Researcher: The target is a head decoration protein from Fusobacterium.

Target sequence: MNLVKNVATYDTKVLKISGPLGKNFTLKSGEKTIQAGQLLSYDKETGKLVKYAKDTKLAFTIALEDADATSGDVPVLVAVPGTVFNSAEVKGADLESDFNVVKELWENGIILEEVK

Starting binder: MSKKEALRVFKKMLKNGGVNMTRKFDLAGRLGKGDQEAAEELKELAASLEEPEDDGEFTEEDLNPKNVPFTYRVMAREVKKYLKSLS

The two are predicted to dock like this:
């Protein structure tokens, strides 16, 4: 029987392991679609969120839901301090090799864990 | 600094709850980039810390990803880069 295997497969796909409900921010018009787990940066000039970009932007938070800003700004629920994520489900960066992302998220109170 | 000494001082920094995580990230990241000032800062920091109890052999095996929490894994990766530069 593969009951344990099936349970483990389900568990390894959870995005948010624990933490507060989250807070709405604005996803900047033109960022198109994002999925839950998308790594986001804060654009200080506009006060809106954009996708993280290595070496040019700082990791700020992680999206908790899908969103589509193709035709304009949209609200998006994101993680707040105290949230723990499954590192395998975070999108938009190679967390195994991106030291700065892990550090920047930690400084914002957002923790990455490996689910095994 | 020798590989053995580097492992010892890194262990002291990681295990000491009085060294905040921001400091640990700063030193590890700079070490991985070959910052010699960071190496000296780590040695000075380690000299100010209490020695762990003497089963404290910290080897390269202790830096393997499966042996460290994910957050410390990125620091361990940077330290491994530094260790290779010491050969």
């Amino acid at each position: 029987m593969n009951l344990v295997k099936n349970v483990a497969t389900y568990d390894t796909k959870v995005l948010k392991i624990s933490g507060p409900l989250g807070k709405n921010f604005t996803l900047k018009s033109g960022e198109k679609t994002i999925q839950a787990g998308q790594l986001l940066s804060y654009d200080k000039e506009t006060g809106k969120l954009v996708k993280y970009a290595k070496d040019t932007k700082l990791a700020f938070t992680i999206a908790l839901e899908d969103a589509d800003a193709t035709s304009g700004d949209v609200p998006v629920l994101v993680a707040v301090p105290g949230t723990v994520f499954n590192s395998a489900e975070v999108k938009g960066a190679d967390l195994e090799s991106d030291f700065n992302v892990v550090k920047e998220l930690w400084e914002n109170g957002i923790i990455l864990e490996e689910v095994k | 600094m020798s590989k053995k000494e580097a492992l010892r001082v890194f262990k002291k920094m990681l295990k000491n709850g009085g060294v905040n995580m921001t400091r640990k990230f700063d030193l590890a990241g700079r070490l991985g980039k070959g910052d010699q000032e960071a190496a000296e800062e780590l040695k000075e920091l380690a000299a100010s810390l209490e020695e762990p109890e003497d089963d404290g052999e910290f080897t390269e095996e202790d830096l393997n990803p499966k042996n460290v929490p994910f957050t410390y894994r990125v620091m361990a990766r940077e330290v491994k880069k530094y260790l290779k530069s010491l050969s």

Modeller: Nothing here is measured; all structures and effects on binding are computed predictions.

Researcher: Do the binder edits F25M and F70N make it a weaker binder?

Modeller: Yes, much weaker, by prediction. The binder's F25 lies against target F99, V102, K103 and W106, and its F70 against target S87, L95 and L112. The mutant has no reliable placement, plausibly because two largely hydrophobic patches lose their aromatic partners.

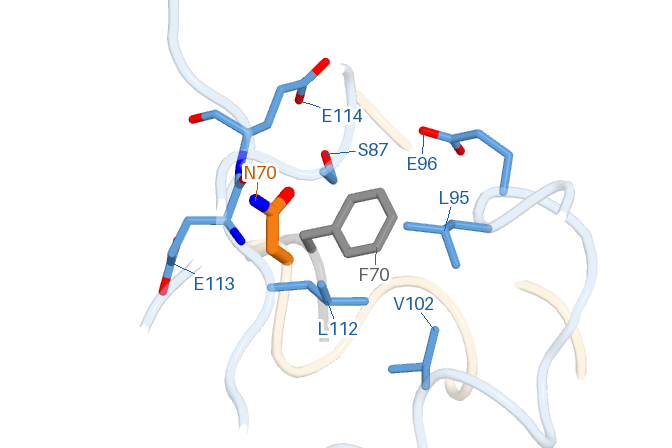
F70N overlaid on the earlier pose, with the old side chain gray, the new orange, and target residues including S87, L95 and L112 blue. Here and below, any dashes link polar atoms that lie close in one sampled model; the description keeps to bonds found in a majority of the models.

Researcher: Do F25E and R77K strengthen the binder's hold?

Modeller: No, predicted binding gets far weaker, with no clear pose. Glutamate brings charge to a mostly nonpolar patch, and lysine may not reproduce R77's salt bridge and backbone hydrogen bond to target E96. Either could contribute.

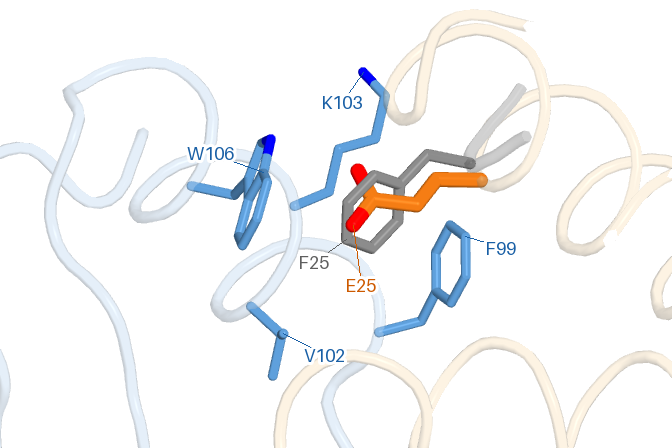
F25E overlaid on the earlier pose, beside target F99, V102, K103 and W106.

Researcher: Do F25W and F70L weaken or strengthen the grip?

Modeller: They weaken the predicted grip sharply, leaving the new contacts uncertain. Both replacements are hydrophobic, which suggests that shape also matters at one or both sites.

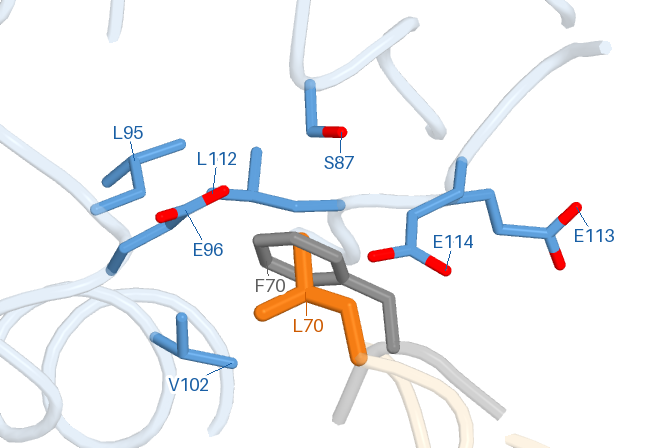
F70L near target S87, L95 and L112.

Researcher: What consequence does pairing F25W with F70W have?

Modeller: Modelled binding becomes far weaker, without a dependable pose. Both sites stay aromatic, but the larger tryptophan may not fit where phenylalanine does.

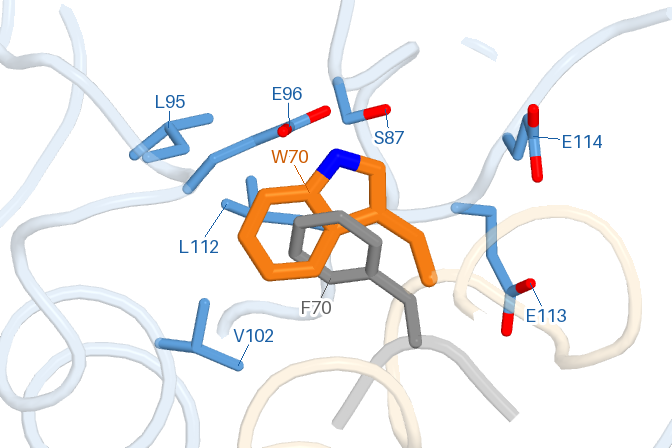
F70W near target S87, L95 and L112.

Researcher: After N64S and P65E, how well does it bind?

Modeller: Probably better than before, the prediction says, so this mutant becomes the current lead. Neither position, in the binder's fourth helix and the following loop, touches the target steadily before or after. However, binder K66 gains a salt bridge to target E114. The edits may let the loop shift, though their shares cannot be separated.

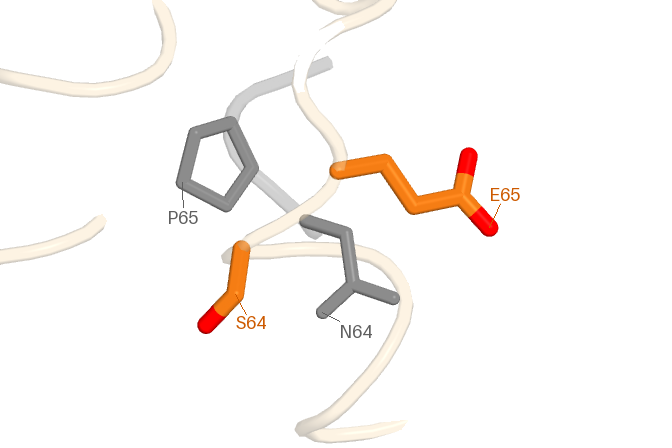
N64S and P65E, with no target residue close enough to draw.

Researcher: Do F25V, V74D and M75G reduce affinity?

Modeller: Yes, predicted affinity falls steeply, and no trustworthy pose emerges. Binder V74 rests against target F99 and V102, where burying aspartate would probably be costly. The F25 ring also goes, and although M75 only grazes target F99, glycine could destabilize the binder's fifth helix.

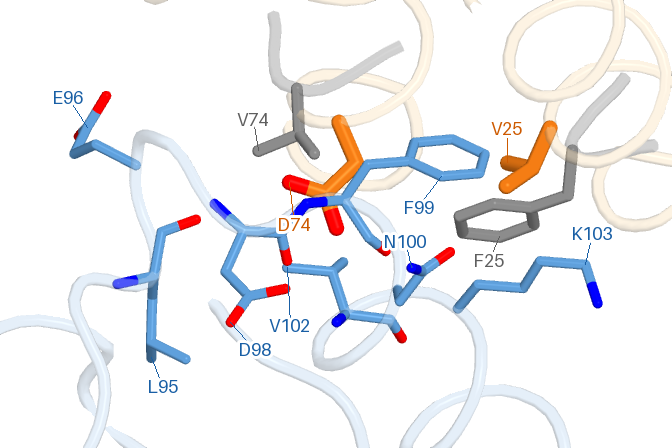
V74D and F25V overlaid on the earlier pose, near target E96, F99 and V102.

Researcher: Do F25G and F70L make it a weaker binder?

Modeller: Yes, it is predicted to be far weaker, with its position unresolved. In the current lead, F70 touches target S87, L95, E96, L112 and E114. Leucine may cover these differently, while glycine leaves no side chain to meet target F99 and W106.

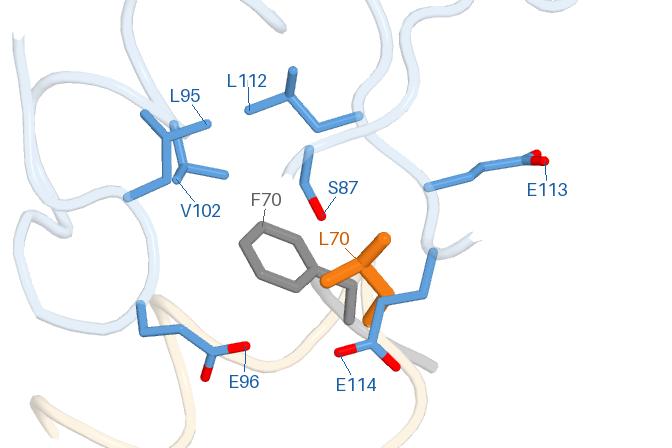
F70L overlaid on the earlier pose, near target S87, L95, E96, L112 and E114.

Researcher: Do F70I and E78Q strengthen the hold?

Modeller: Yes, they strengthen predicted binding, and both join the current lead. Binder I70 keeps target S87, L95 and L112, though contacts with E96 and E114 drop away, as does binder K66's salt bridge. Binder Q78 rests on target F99 as E78 did. A neutral amide may suit that ring better, but neither edit is tested alone.

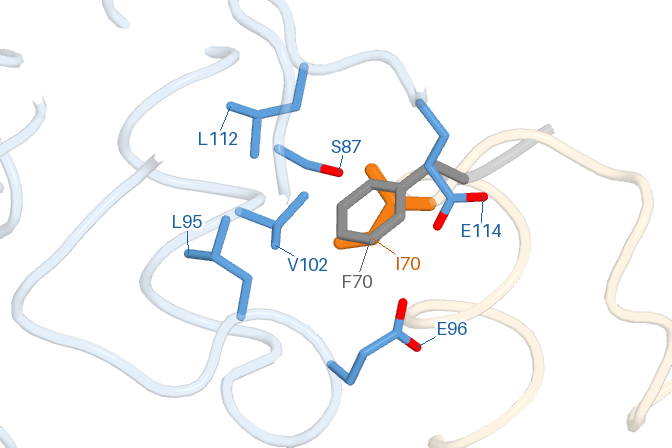
F70I near target S87, L95 and L112.

Researcher: Do T22P, A28S and V74A weaken or strengthen the grip?

Modeller: They greatly weaken it in the model, which cannot place the mutant reliably. Binder T22 only brushes target W106, but proline could disrupt the binder's second helix. Serine adds polarity where A28 meets target F99, and alanine offers less surface than V74 to target F99 and V102.

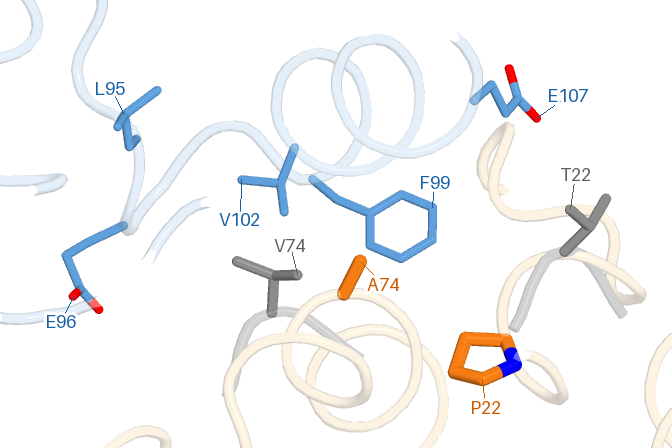
V74A and T22P overlaid on the earlier pose, near target F99, V102 and E107.

Researcher: What do L14M, A28Y and E40R do to binding?

Modeller: Computed binding becomes stronger, and the current lead takes all three. Binder positions 14 and 40 make no lasting target contact either way, and Y28 merely skims target F99, where alanine sat snugly. Elsewhere, binder T22 gains a hydrogen bond to target W106 and binder V74 reaches target E96, while binder R77 loses its hydrogen bond to that residue's backbone. This suggests a small repositioning, but the contacts do not reveal which edit helps.

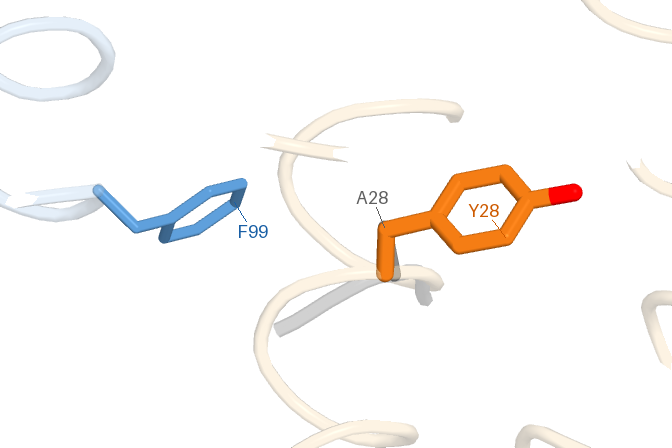
A28Y beside target F99.

Researcher: After F25A and Q78D, how well does it bind?

Modeller: It is expected to bind far less well, and its pose is uncertain. Both original residues touch target F99. Alanine removes a broad packing surface, and aspartate would put a short, charged side chain beside that ring.

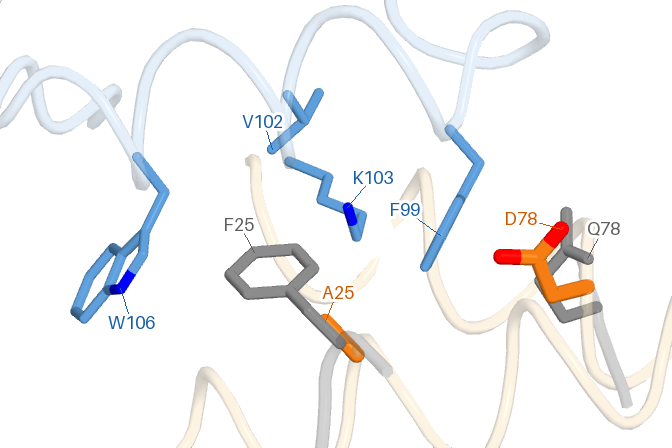
F25A and Q78D overlaid on the earlier pose, near target F99, V102, K103 and W106.

Researcher: Do T22W, F25Q and R73T reduce affinity?

Modeller: Yes, modelled affinity drops greatly, with no settled pose. The edits remove the hydrogen-bonding threonine beside target W106, the F25 ring, and the arginine that forms salt bridges with target E96 and E114. Any of these losses could matter.

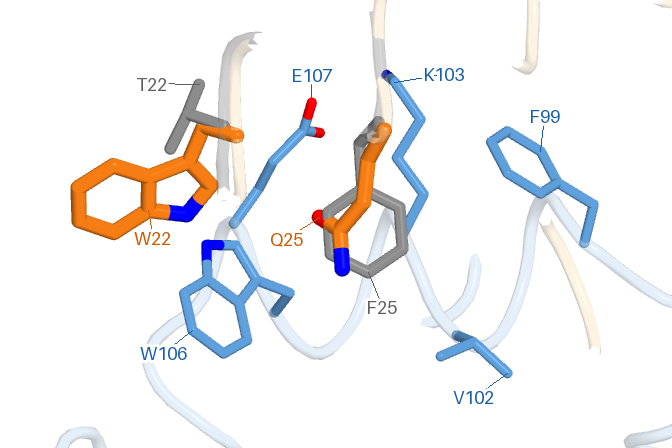
F25Q and T22W overlaid on the earlier pose, near target F99, K103 and W106.

Researcher: Do F25Y and R73V make it a weaker binder?

Modeller: Yes, far weaker in the prediction, and the new contacts are unclear. Tyrosine keeps the ring, but its hydroxyl may sit poorly around target F99 and W106. Losing R73's salt bridges could equally explain the result.

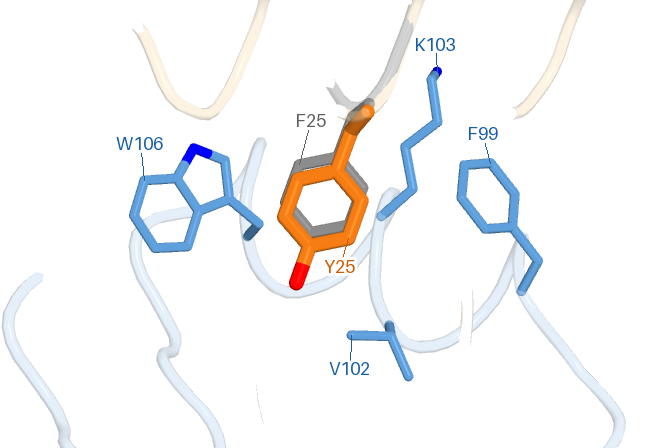
F25Y overlaid on the earlier pose, beside target F99, V102, K103 and W106.

Researcher: Do I70Y and Q78D strengthen the hold?

Modeller: No, predicted binding gets much weaker, without a credible pose. Tyrosine may be too long or polar where I70 meets target S87, L95, E96 and L112. Aspartate beside target F99 is again suspect, but again has a companion edit.

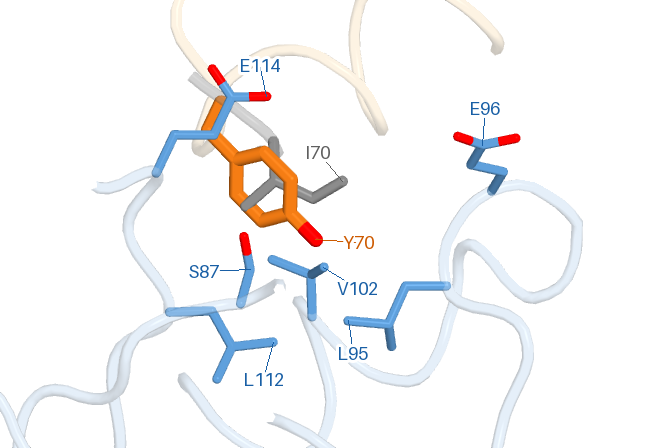
I70Y near target S87, L95, E96 and L112.

Researcher: Do M21E and Y28I weaken or strengthen the grip?

Modeller: They weaken the modelled grip. Binder E21 still lies against target W106, but glutamate probably suits that ring less than methionine does. Binder I28 also loses tyrosine's faint contact with target F99.

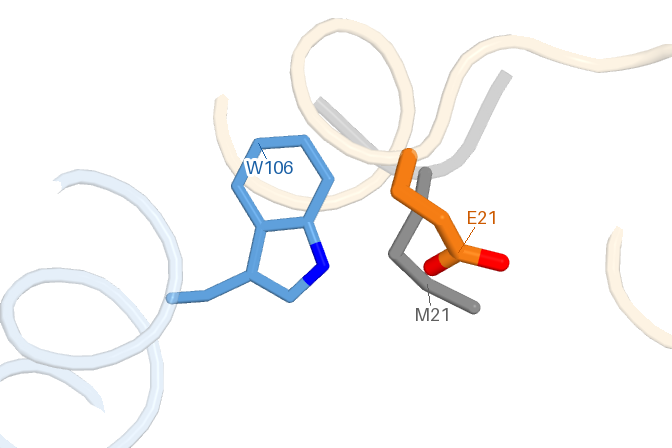
M21E beside target W106.

Researcher: What consequence do M21Y and G29I have?

Modeller: Predicted binding becomes far weaker, and the placement is unreliable. Binder G29 lies just within reach of target F99, so isoleucine may crowd it. Tyrosine may also adapt to target W106 less easily than the flexible M21.

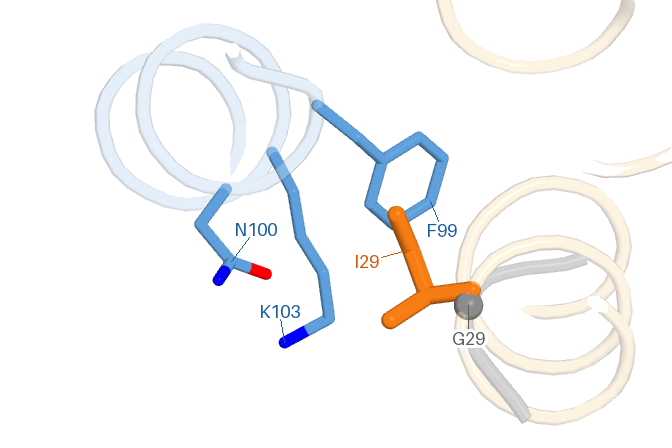
G29I overlaid on the earlier pose, near target F99, N100 and K103.

Researcher: Which design is best overall?

Modeller: The current lead, carrying L14M, A28Y, E40R, N64S, P65E, F70I and E78Q. It is predicted to bind far better than the start, with a confidently modelled interface.

Final binder: MSKKEALRVFKKMMKNGGVNMTRKFDLYGRLGKGDQEAARELKELAASLEEPEDDGEFTEEDLSEKNVPITYRVMARQVKKYLKSLS

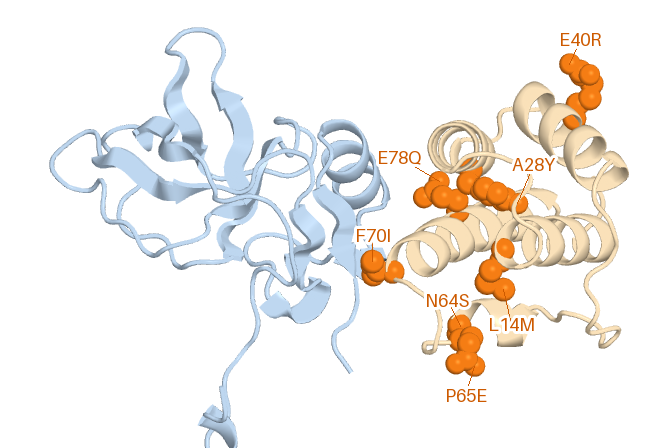
The final complex, with the target pale blue, the binder pale orange, and side chains that differ from the start as orange spheres.

Researcher: What does this target want from a binder?

Modeller: The predictions favor two helices presenting a closely fitted hydrophobic surface, with positive charge alongside. On the binder's second helix, that means phenylalanine at 25 against target F99, V102, K103 and W106, with methionine at 21 and a hydrogen-bonding threonine at 22 meeting W106. Every mutant replacing F25 fares far worse, although each also alters another interface residue.

On the fifth helix, they favor isoleucine or phenylalanine at 70 for target L95 and L112, valine at 74 for target F99 and V102, and neutral glutamine at 78 beside target F99. Arginine at 73 pairs with target E96 and E114, while binder R77 ends up against target S97.

Because the edits come in groups, these preferences are inferences. The predictions argue against adding acidic residues beside the target's aromatic rings, shrinking the central hydrophobic side chains, adding bulk at binder positions 25, 29 or 70, and putting proline or glycine into the contact helices.